Engineer: The target is a bacterial phosphoesterase with this sequence: MDSMKIAVMSDTHGNVRMAVNALKKVERIDRFIHLGDHYQDAMEMGKKIDVPIEAVAGNTDTDSYPLVSREKIIEIDRIKIFITHGDIYKVKQGIDCLLEKAIEENAQVVLFGHTHFPLKQRIGKILFVNPGCVLTNNSHNSFALLNISKGKIKAKLIPL

The starting design is an 80-residue minibinder: QEPVFDDEDLSPETRLLNDLAYNLFVLIREAYRKSGDTEKRRKAMSRFFRALQKWQDGSMTFEETLEVFLELLEEAERDQ

Structure prediction before any mutation:
Amino acid sequence: MDSMKIAVMSDTHGNVRMAVNALKKVERIDRFIHLGDHYQDAMEMGKKIDVPIEAVAGNTDTDSYPLVSREKIIEIDRIKIFITHGDIYKVKQGIDCLLEKAIEENAQVVLFGHTHFPLKQRIGKILFVNPGCVLTNNSHNSFALLNISKGKIKAKLIPL
Amino acid sequence: QEPVFDDEDLSPETRLLNDLAYNLFVLIREAYRKSGDTEKRRKAMSRFFRALQKWQDGSMTFEETLEVFLELLEEAERDQ
Repeated sequence: MDSMKIAVMSDTHGNVRMAVNALKKVERIDRFIHLGDHYQDAMEMGKKIDVPIEAVAGNTDTDSYPLVSREKIIEIDRIKIFITHGDIYKVKQGIDCLLEKAIEENAQVVLFGHTHFPLKQRIGKILFVNPGCVLTNNSHNSFALLNISKGKIKAKLIPL
Repeated sequence: QEPVFDDEDLSPETRLLNDLAYNLFVLIREAYRKSGDTEKRRKAMSRFFRALQKWQDGSMTFEETLEVFLELLEEAERDQ
């Protein structure tokens, strides 16, 4: 098996137990990415899911800024992935600033949150994924599952 | 130039529209640089991305989406 499965969550806002339970229903994950709000939730989840964790700080994670990046670029199997909470790029007003940034960085995948709305949208050769949020009393919770194999990536939005 | 994501789930029309969307985004951006009107460009980009999303989720036909794209192109040309 030469695939890597990555779970992506954002905007968990303290709902660690719900987030962990959702991930445990997935047959296998190899890495976890948390897009912020709250960065501390990712750390708490890490104690329970025993896989490598990548996290960035969101707009409400001000306590973590000196130690945690607001954005990252990572490469997995030669796929360049830009990771941000999204508030810096004003994603509630649209993803045009994110698209500009992705073009500048030659990124092929953009993972972002902040809007609490899941999105999977291709524009040319760039894939945008927002996993949505994990909130109490919300019927539209979701996360994303990425499958990377043979230099290609597939993303799925998974409702809770 | 080879895509790194799996397109086998997408119809040929959706693939074409995604590629046309990229080209239209670039054209609207160029019109933005020429005119300097940031509010009109922001509204145009919002309509552009919303139309693309509706096509992808099935709530707009290919032809309806193309009509929105053509309207956006005409609006950008008027500002030159």

Where does it sit?

Analyst: Every structure and binding outcome here is computed, not measured. The binder's opening loop runs beside the target's Ile153, with binder Phe5 against Arg122, Leu127 and their neighbours. Its two helices cover the target's Gln121 to Gly124 and a helix bearing Ile95, Asp96, Leu99, Glu100 and Ile103. Residues we mention from 79 upward are the target's; lower numbers are the binder's.

Engineer: What does the first trial, P3L/L10M/F25M/L52I, do?

Analyst: It is predicted to weaken binding. Phe25 lies across the target helix and Leu52 against Gln121 and Ile123. The variant has no reliable placement, so its contacts cannot explain the loss.

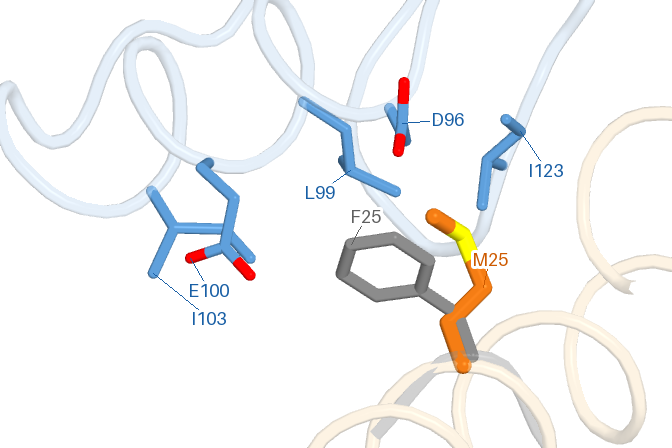
F25M, overlaid on the earlier pose near target Leu99 and Ile103, with the old side chain gray, the new orange and target residues blue. Dashes in these pictures mark polar contacts in a single prediction; some don't hold up in repeat predictions, and the text doesn't count them.

Engineer: And P3L/V26L/S46H?

Analyst: Predicted binding is about unchanged, so the starting design stays. Leu3 keeps the backbone hydrogen bond to Lys152 and adds contact with Lys125. Leu26 only grazes Ile103, and His46 finds no lasting partner.

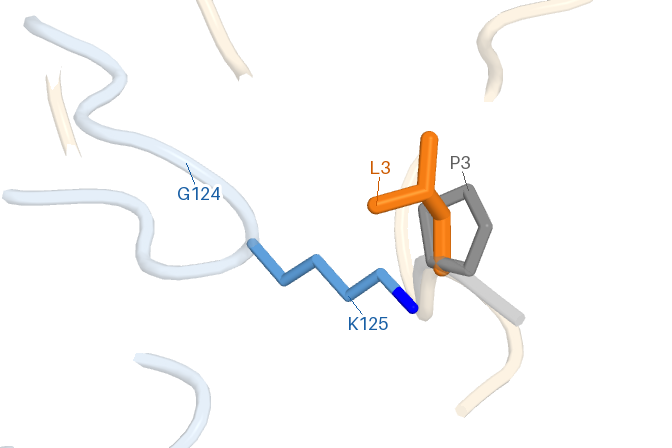
P3L beside target Gly124 and Lys125.

Engineer: What about D6Y/D9Y/F25I?

Analyst: These changes are predicted to weaken binding, and the pose is uncertain. The loop loses acidic groups near a lysine-rich surface, while helix 1 loses Phe25's broad ring. Either could matter.

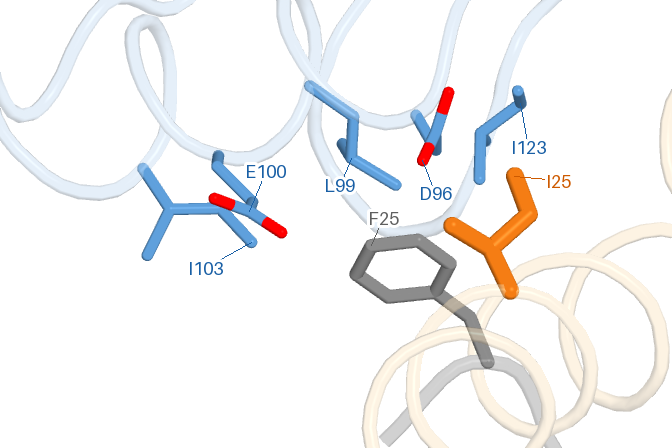
F25I with target Asp96, Leu99, Glu100 and Ile103.

Engineer: Next is P3M/R15Y/Y22H.

Analyst: Binding is again predicted to weaken, without a dependable pose. Tyr22 covers Ile103, Ile123 and Gly124; the smaller, more polar histidine may suit that greasy patch less.

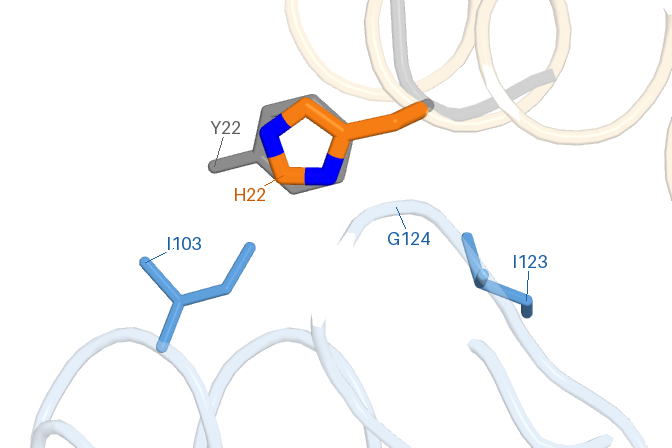
Y22H near target Ile103, Ile123 and Gly124.

Engineer: How does N18S/V26L/S46H/F49I fare?

Analyst: It is predicted to strengthen binding greatly and becomes the running best. Ser18 keeps Asn18's backbone bond to Gly124 and adds a hydrogen bond to Arg122's backbone. Ile49 touches Gly94 and Asp96, where phenylalanine touched Ile95 and Asp96. V26L and S46H made no evident difference alongside P3L, which points toward N18S or F49I without separating them.

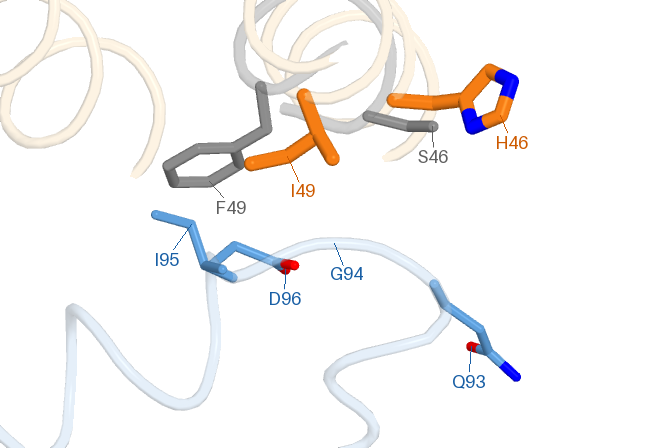
F49I and S46H near target Gly94, Ile95 and Asp96, with the old binder overlaid on the new pose.

Engineer: Then V4P/F48L/S59E?

Analyst: This set is predicted to strengthen binding further, and it carries forward. Pro4 keeps valine's contacts with Ile79, Gln108 and the Ile153 backbone, perhaps while stiffening the loop. Leu48 and Glu59 make no persistent target contact. Elsewhere, His46 gains hydrogen bonds to Asp96 and the Gln93 backbone. No single change can take the credit.

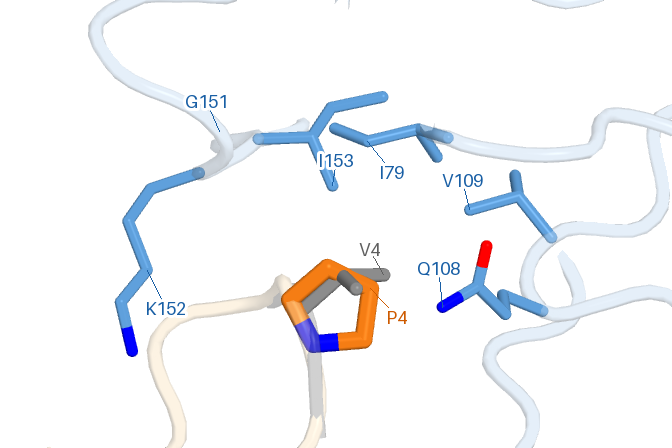
V4P among target Ile79, Gln108 and Ile153.

Engineer: What comes of E2L/L10V/L52Q/Q56Y?

Analyst: It is predicted to weaken binding sharply. Gln52 and Tyr56 both hydrogen-bond to Arg122's backbone, but Leu52's nonpolar contact with Ile123 disappears, as does Leu10's contact with Arg122. The new polar bonds apparently fail to compensate.

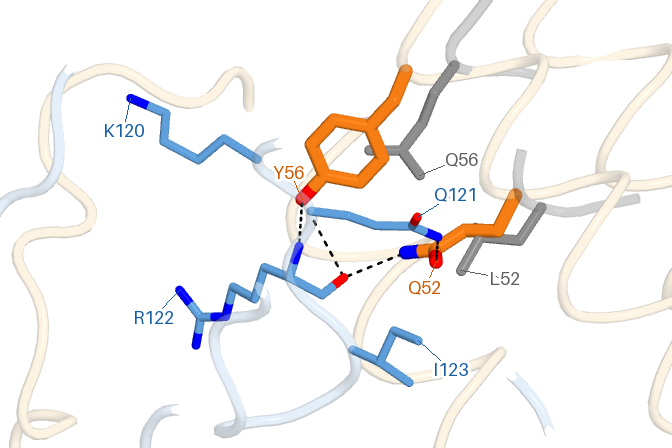
L52Q and Q56Y beside target Gln121, Arg122 and Ile123.

Engineer: And F5N/S18F/L52V?

Analyst: Here too, binding is predicted to weaken greatly. The pose shifts, and Asn5 trades phenylalanine's broad contact for a backbone bond to Lys120. Phe18 has no hydroxyl to supply serine's side-chain hydrogen bonds. Val52 still reaches Ile123, so the other changes are likelier causes.

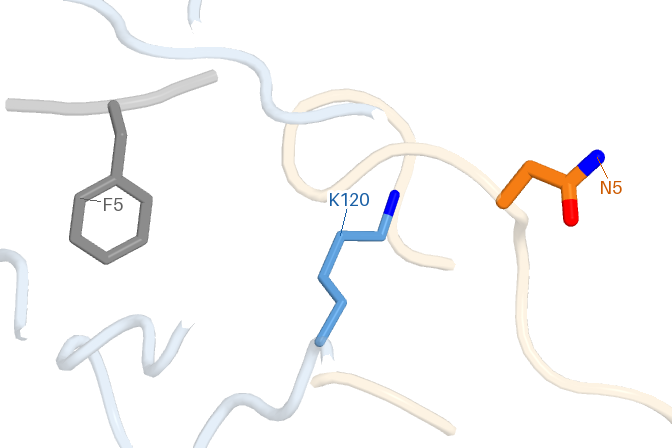
F5N near target Lys120, with the old binder overlaid on the new pose.

Engineer: What about E2N/R15A/Y22P/I49V?

Analyst: The combination is predicted to weaken binding severely, leaving no trustworthy pose. Ala15 removes a positive charge near Arg122, but Pro22 removes an aromatic ring and probably disrupts helix 1. Val49 also shortens a side chain that was reaching Ile95, Asp96 and Leu99.

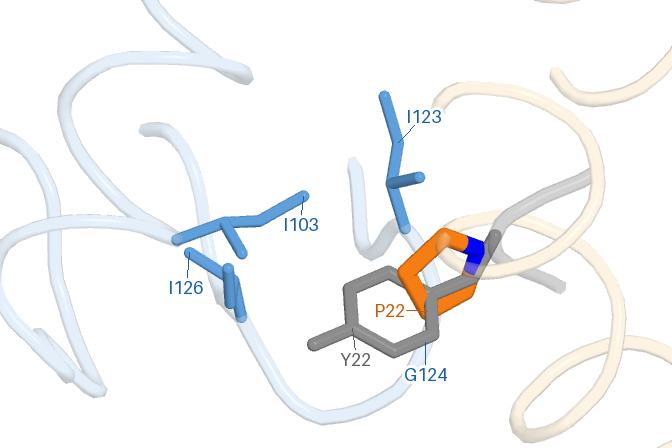
Y22P near target Ile103, Ile123 and Ile126.

Engineer: Now P3W/F5W/F25I.

Analyst: That is predicted to weaken binding. In a shifted pose, Trp3 leaves Lys125 and Trp5 moves to Asn147, Lys154 and Ala155, suggesting it fits phenylalanine's site poorly. Of Phe25's partners, Ile25 retains only Leu99.

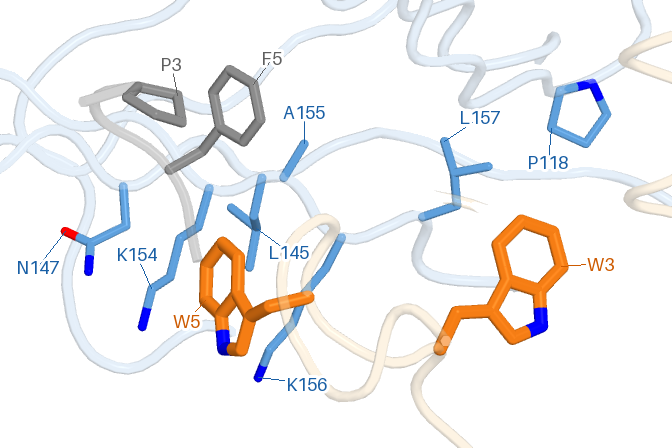
F5W and P3W near target Asn147, Lys154 and Lys156, with the old binder overlaid on the new pose.

Engineer: How about P4I/D6S/R15I/R29K?

Analyst: Binding is predicted to weaken. Ser6 preserves aspartate's contacts, and Lys29 preserves the salt bridge to Glu100. Ile4, however, loses proline's hold on Ile79 and Gln108 and the backbone bond to Ile153, a plausible cause.

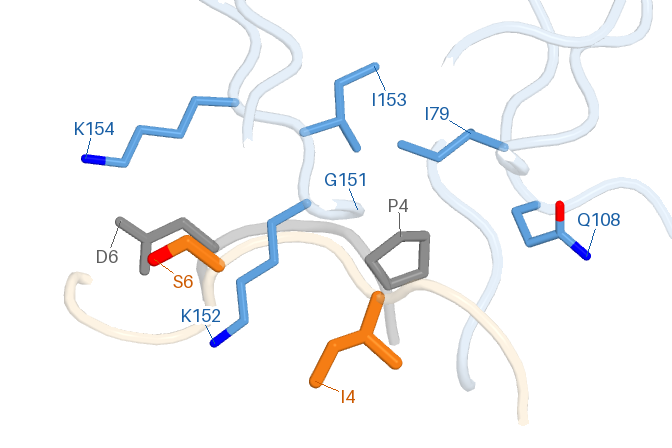
P4I and D6S with target Ile79, Gln108, Ile153 and Lys154.

Engineer: What does D6T/L10F/R42Y do?

Analyst: It leaves predicted binding much the same and is not kept. Phe10 extends from Arg122 to Gln121 and Leu127, but Thr6 lets go of Lys154 and Ser18 loses its side-chain hydrogen bonds. Tyr42 merely brushes Glu100. Gains and losses may cancel.

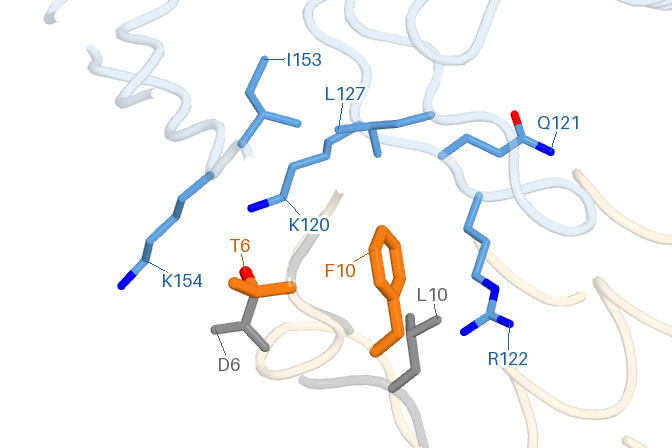
L10F and D6T near target Arg122, Leu127 and Lys154.

Engineer: And P4D/D7T/R29W?

Analyst: They are predicted to weaken binding. Asp4 bonds to the backbone of Gly151 and Ile153 but leaves Ile79 and Gln108. Thr7 and Trp29, being uncharged, forfeit the salt bridges to Arg122 and Glu100, although tryptophan rests against Glu100 and Ile103.

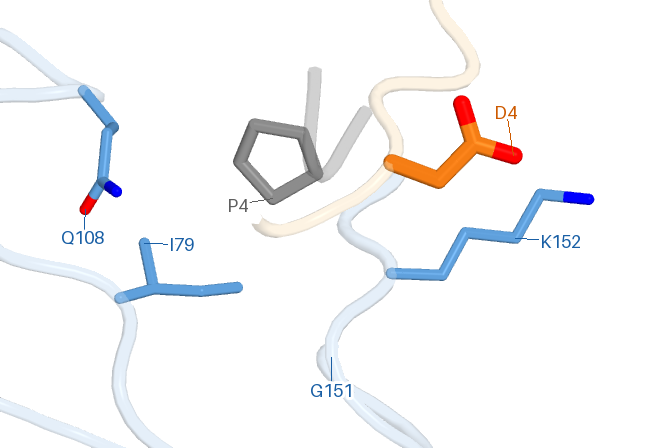
P4D near target Ile79, Gln108 and Gly151.

Engineer: Next comes F5I/D6S/D19E.

Analyst: It is predicted to weaken binding substantially. Ile5 no longer reaches Lys125 or Ile126, and Ser6 loses the backbone bond to Ile153. Glu19 touches Gly124 instead of pairing with Arg122, so keeping the charge does not guarantee keeping the salt bridge.

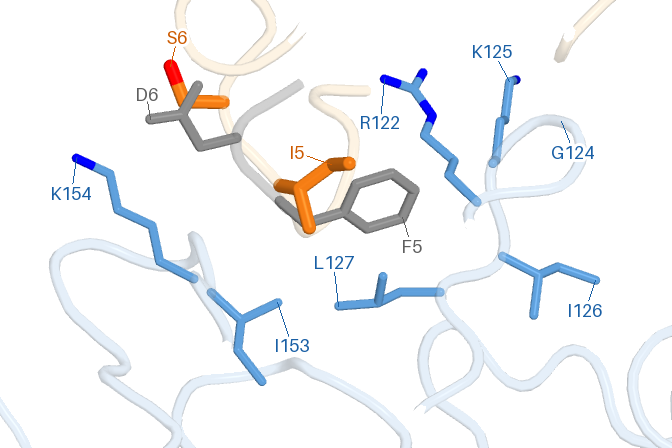
F5I and D6S with target Arg122, Leu127, Ile153 and Lys154.

Engineer: What about Q1D/P3D/F5L/M45N?

Analyst: Predicted binding holds about level, and the running best stands. Leu5 keeps Arg122, Lys125 and Leu127 while losing Ile126 and Ile153. Asp3 adds a salt bridge to Arg122 and Asn45 settles against Asp96, possibly offsetting the smaller side chain at 5.

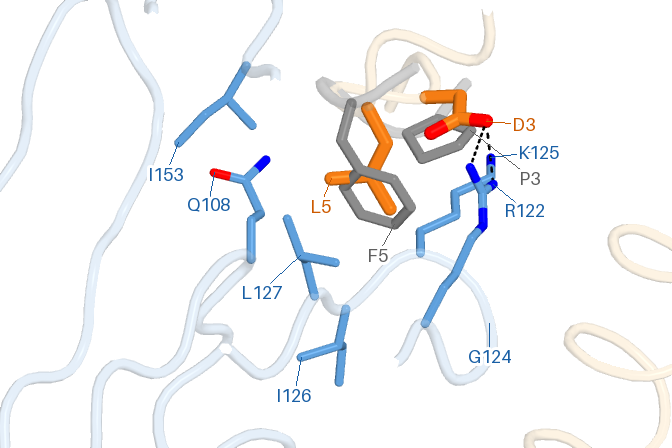
F5L and P3D near target Arg122, Lys125 and Leu127.

Engineer: And P3Q/L10K/M45Q?

Analyst: This trial is predicted to strengthen binding and becomes the running best. Gln3 exchanges contact with Lys125 for a backbone bond to Lys152. Lys10 leaves Arg122 and hydrogen-bonds to Lys120's backbone, while Gln45 stays as peripheral as methionine was. Polar residues may suit these loop positions, though their separate effects are unknown.

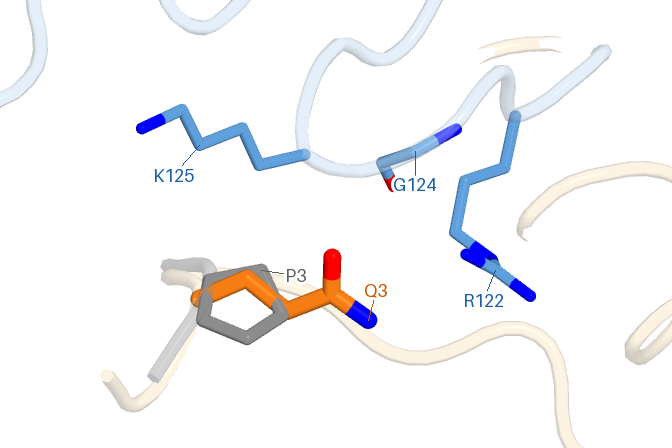
P3Q near target Arg122, Gly124 and Lys125.

Engineer: How does P4R/S18T/F25E fare?

Analyst: It is predicted to weaken binding markedly. The pose shifts, Arg4 loses proline's contacts, and Thr18 lacks serine's bond to Arg122's backbone. Glu25 puts a negative charge beside Glu100, probably a repulsive pairing.

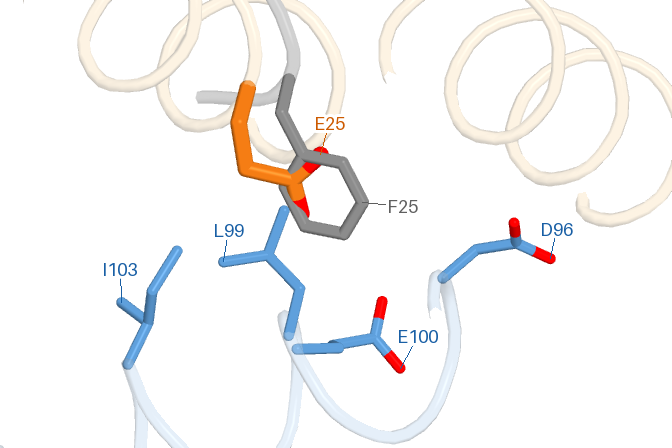
F25E with target Asp96, Leu99, Glu100 and Ile103.

Engineer: What about Y22W/F25M/L52Y/Q56N?

Analyst: Binding is predicted to weaken considerably. Trp22 loses Ile123, Met25 loses Asp96, and the shorter Asn56 no longer hydrogen-bonds to Gln121. Tyr52 keeps Ile123 and adds a bond to Arg122's backbone. Much of the interface survives, so contacts only partly explain so large a drop.

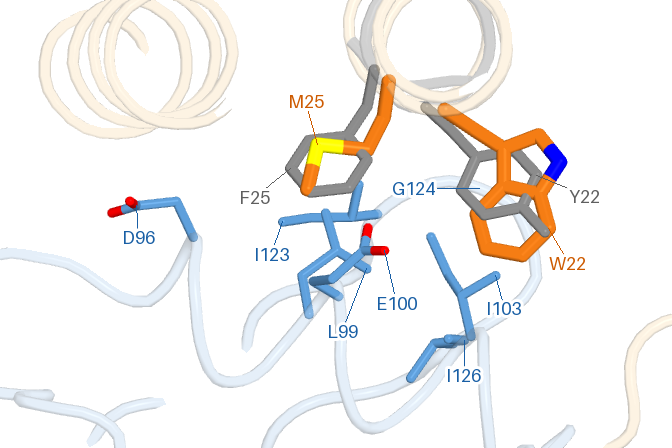
Y22W and F25M near target Leu99, Ile103 and Ile123.

Engineer: Which design is best overall?

Analyst: The one combining N18S/V26L/S46H/F49I, V4P/F48L/S59E and P3Q/L10K/M45Q. It has a confidently modelled interface and is predicted to bind far more strongly than the start: QEQPFDDEDKSPETRLLSDLAYNLFLLIREAYRKSGDTEKRRKAQHRLIRALQKWQDGEMTFEETLEVFLELLEEAERDQ

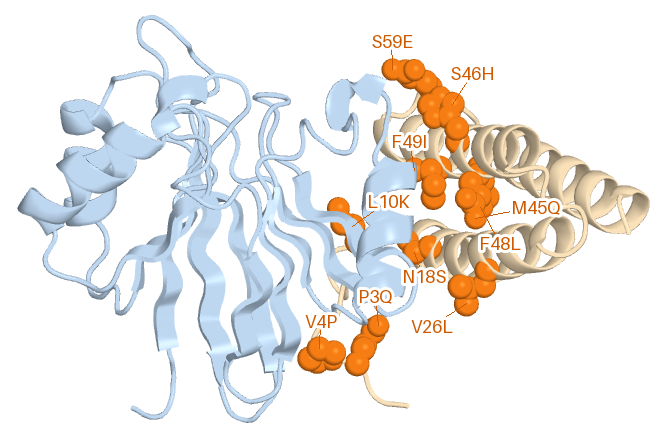
The final complex, with the target pale blue, the binder pale orange and side chains differing from the start as orange spheres.

Engineer: So what does this target want from a binder?

Analyst: The predictions favor a loop held against the target's Ile153, with proline at binder position 4 and phenylalanine at 5, although leucine at 5 is tolerated in one combination. On the helices, they favor Tyr22 over Ile103 and Ile123, Phe25 across Leu99 and Ile103, Ile49 by Ile95, and Leu52 on Ile123.

Around that nonpolar core, they favor a small Ser18 bonding to Arg122's backbone, Asp7 and Asp19 pairing with its charge, Arg29 facing Glu100, His46 at Asp96 and Gln56 at Gln121. Positions 3 and 10 accept more variety.

They argue against charge at 4, asparagine or tryptophan at 5, bulk at 18, proline in mid-helix, an acid at 25, and trading nonpolar contact for hydrogen bonds at 52. Since every trial combines changes, each of these preferences is an inference.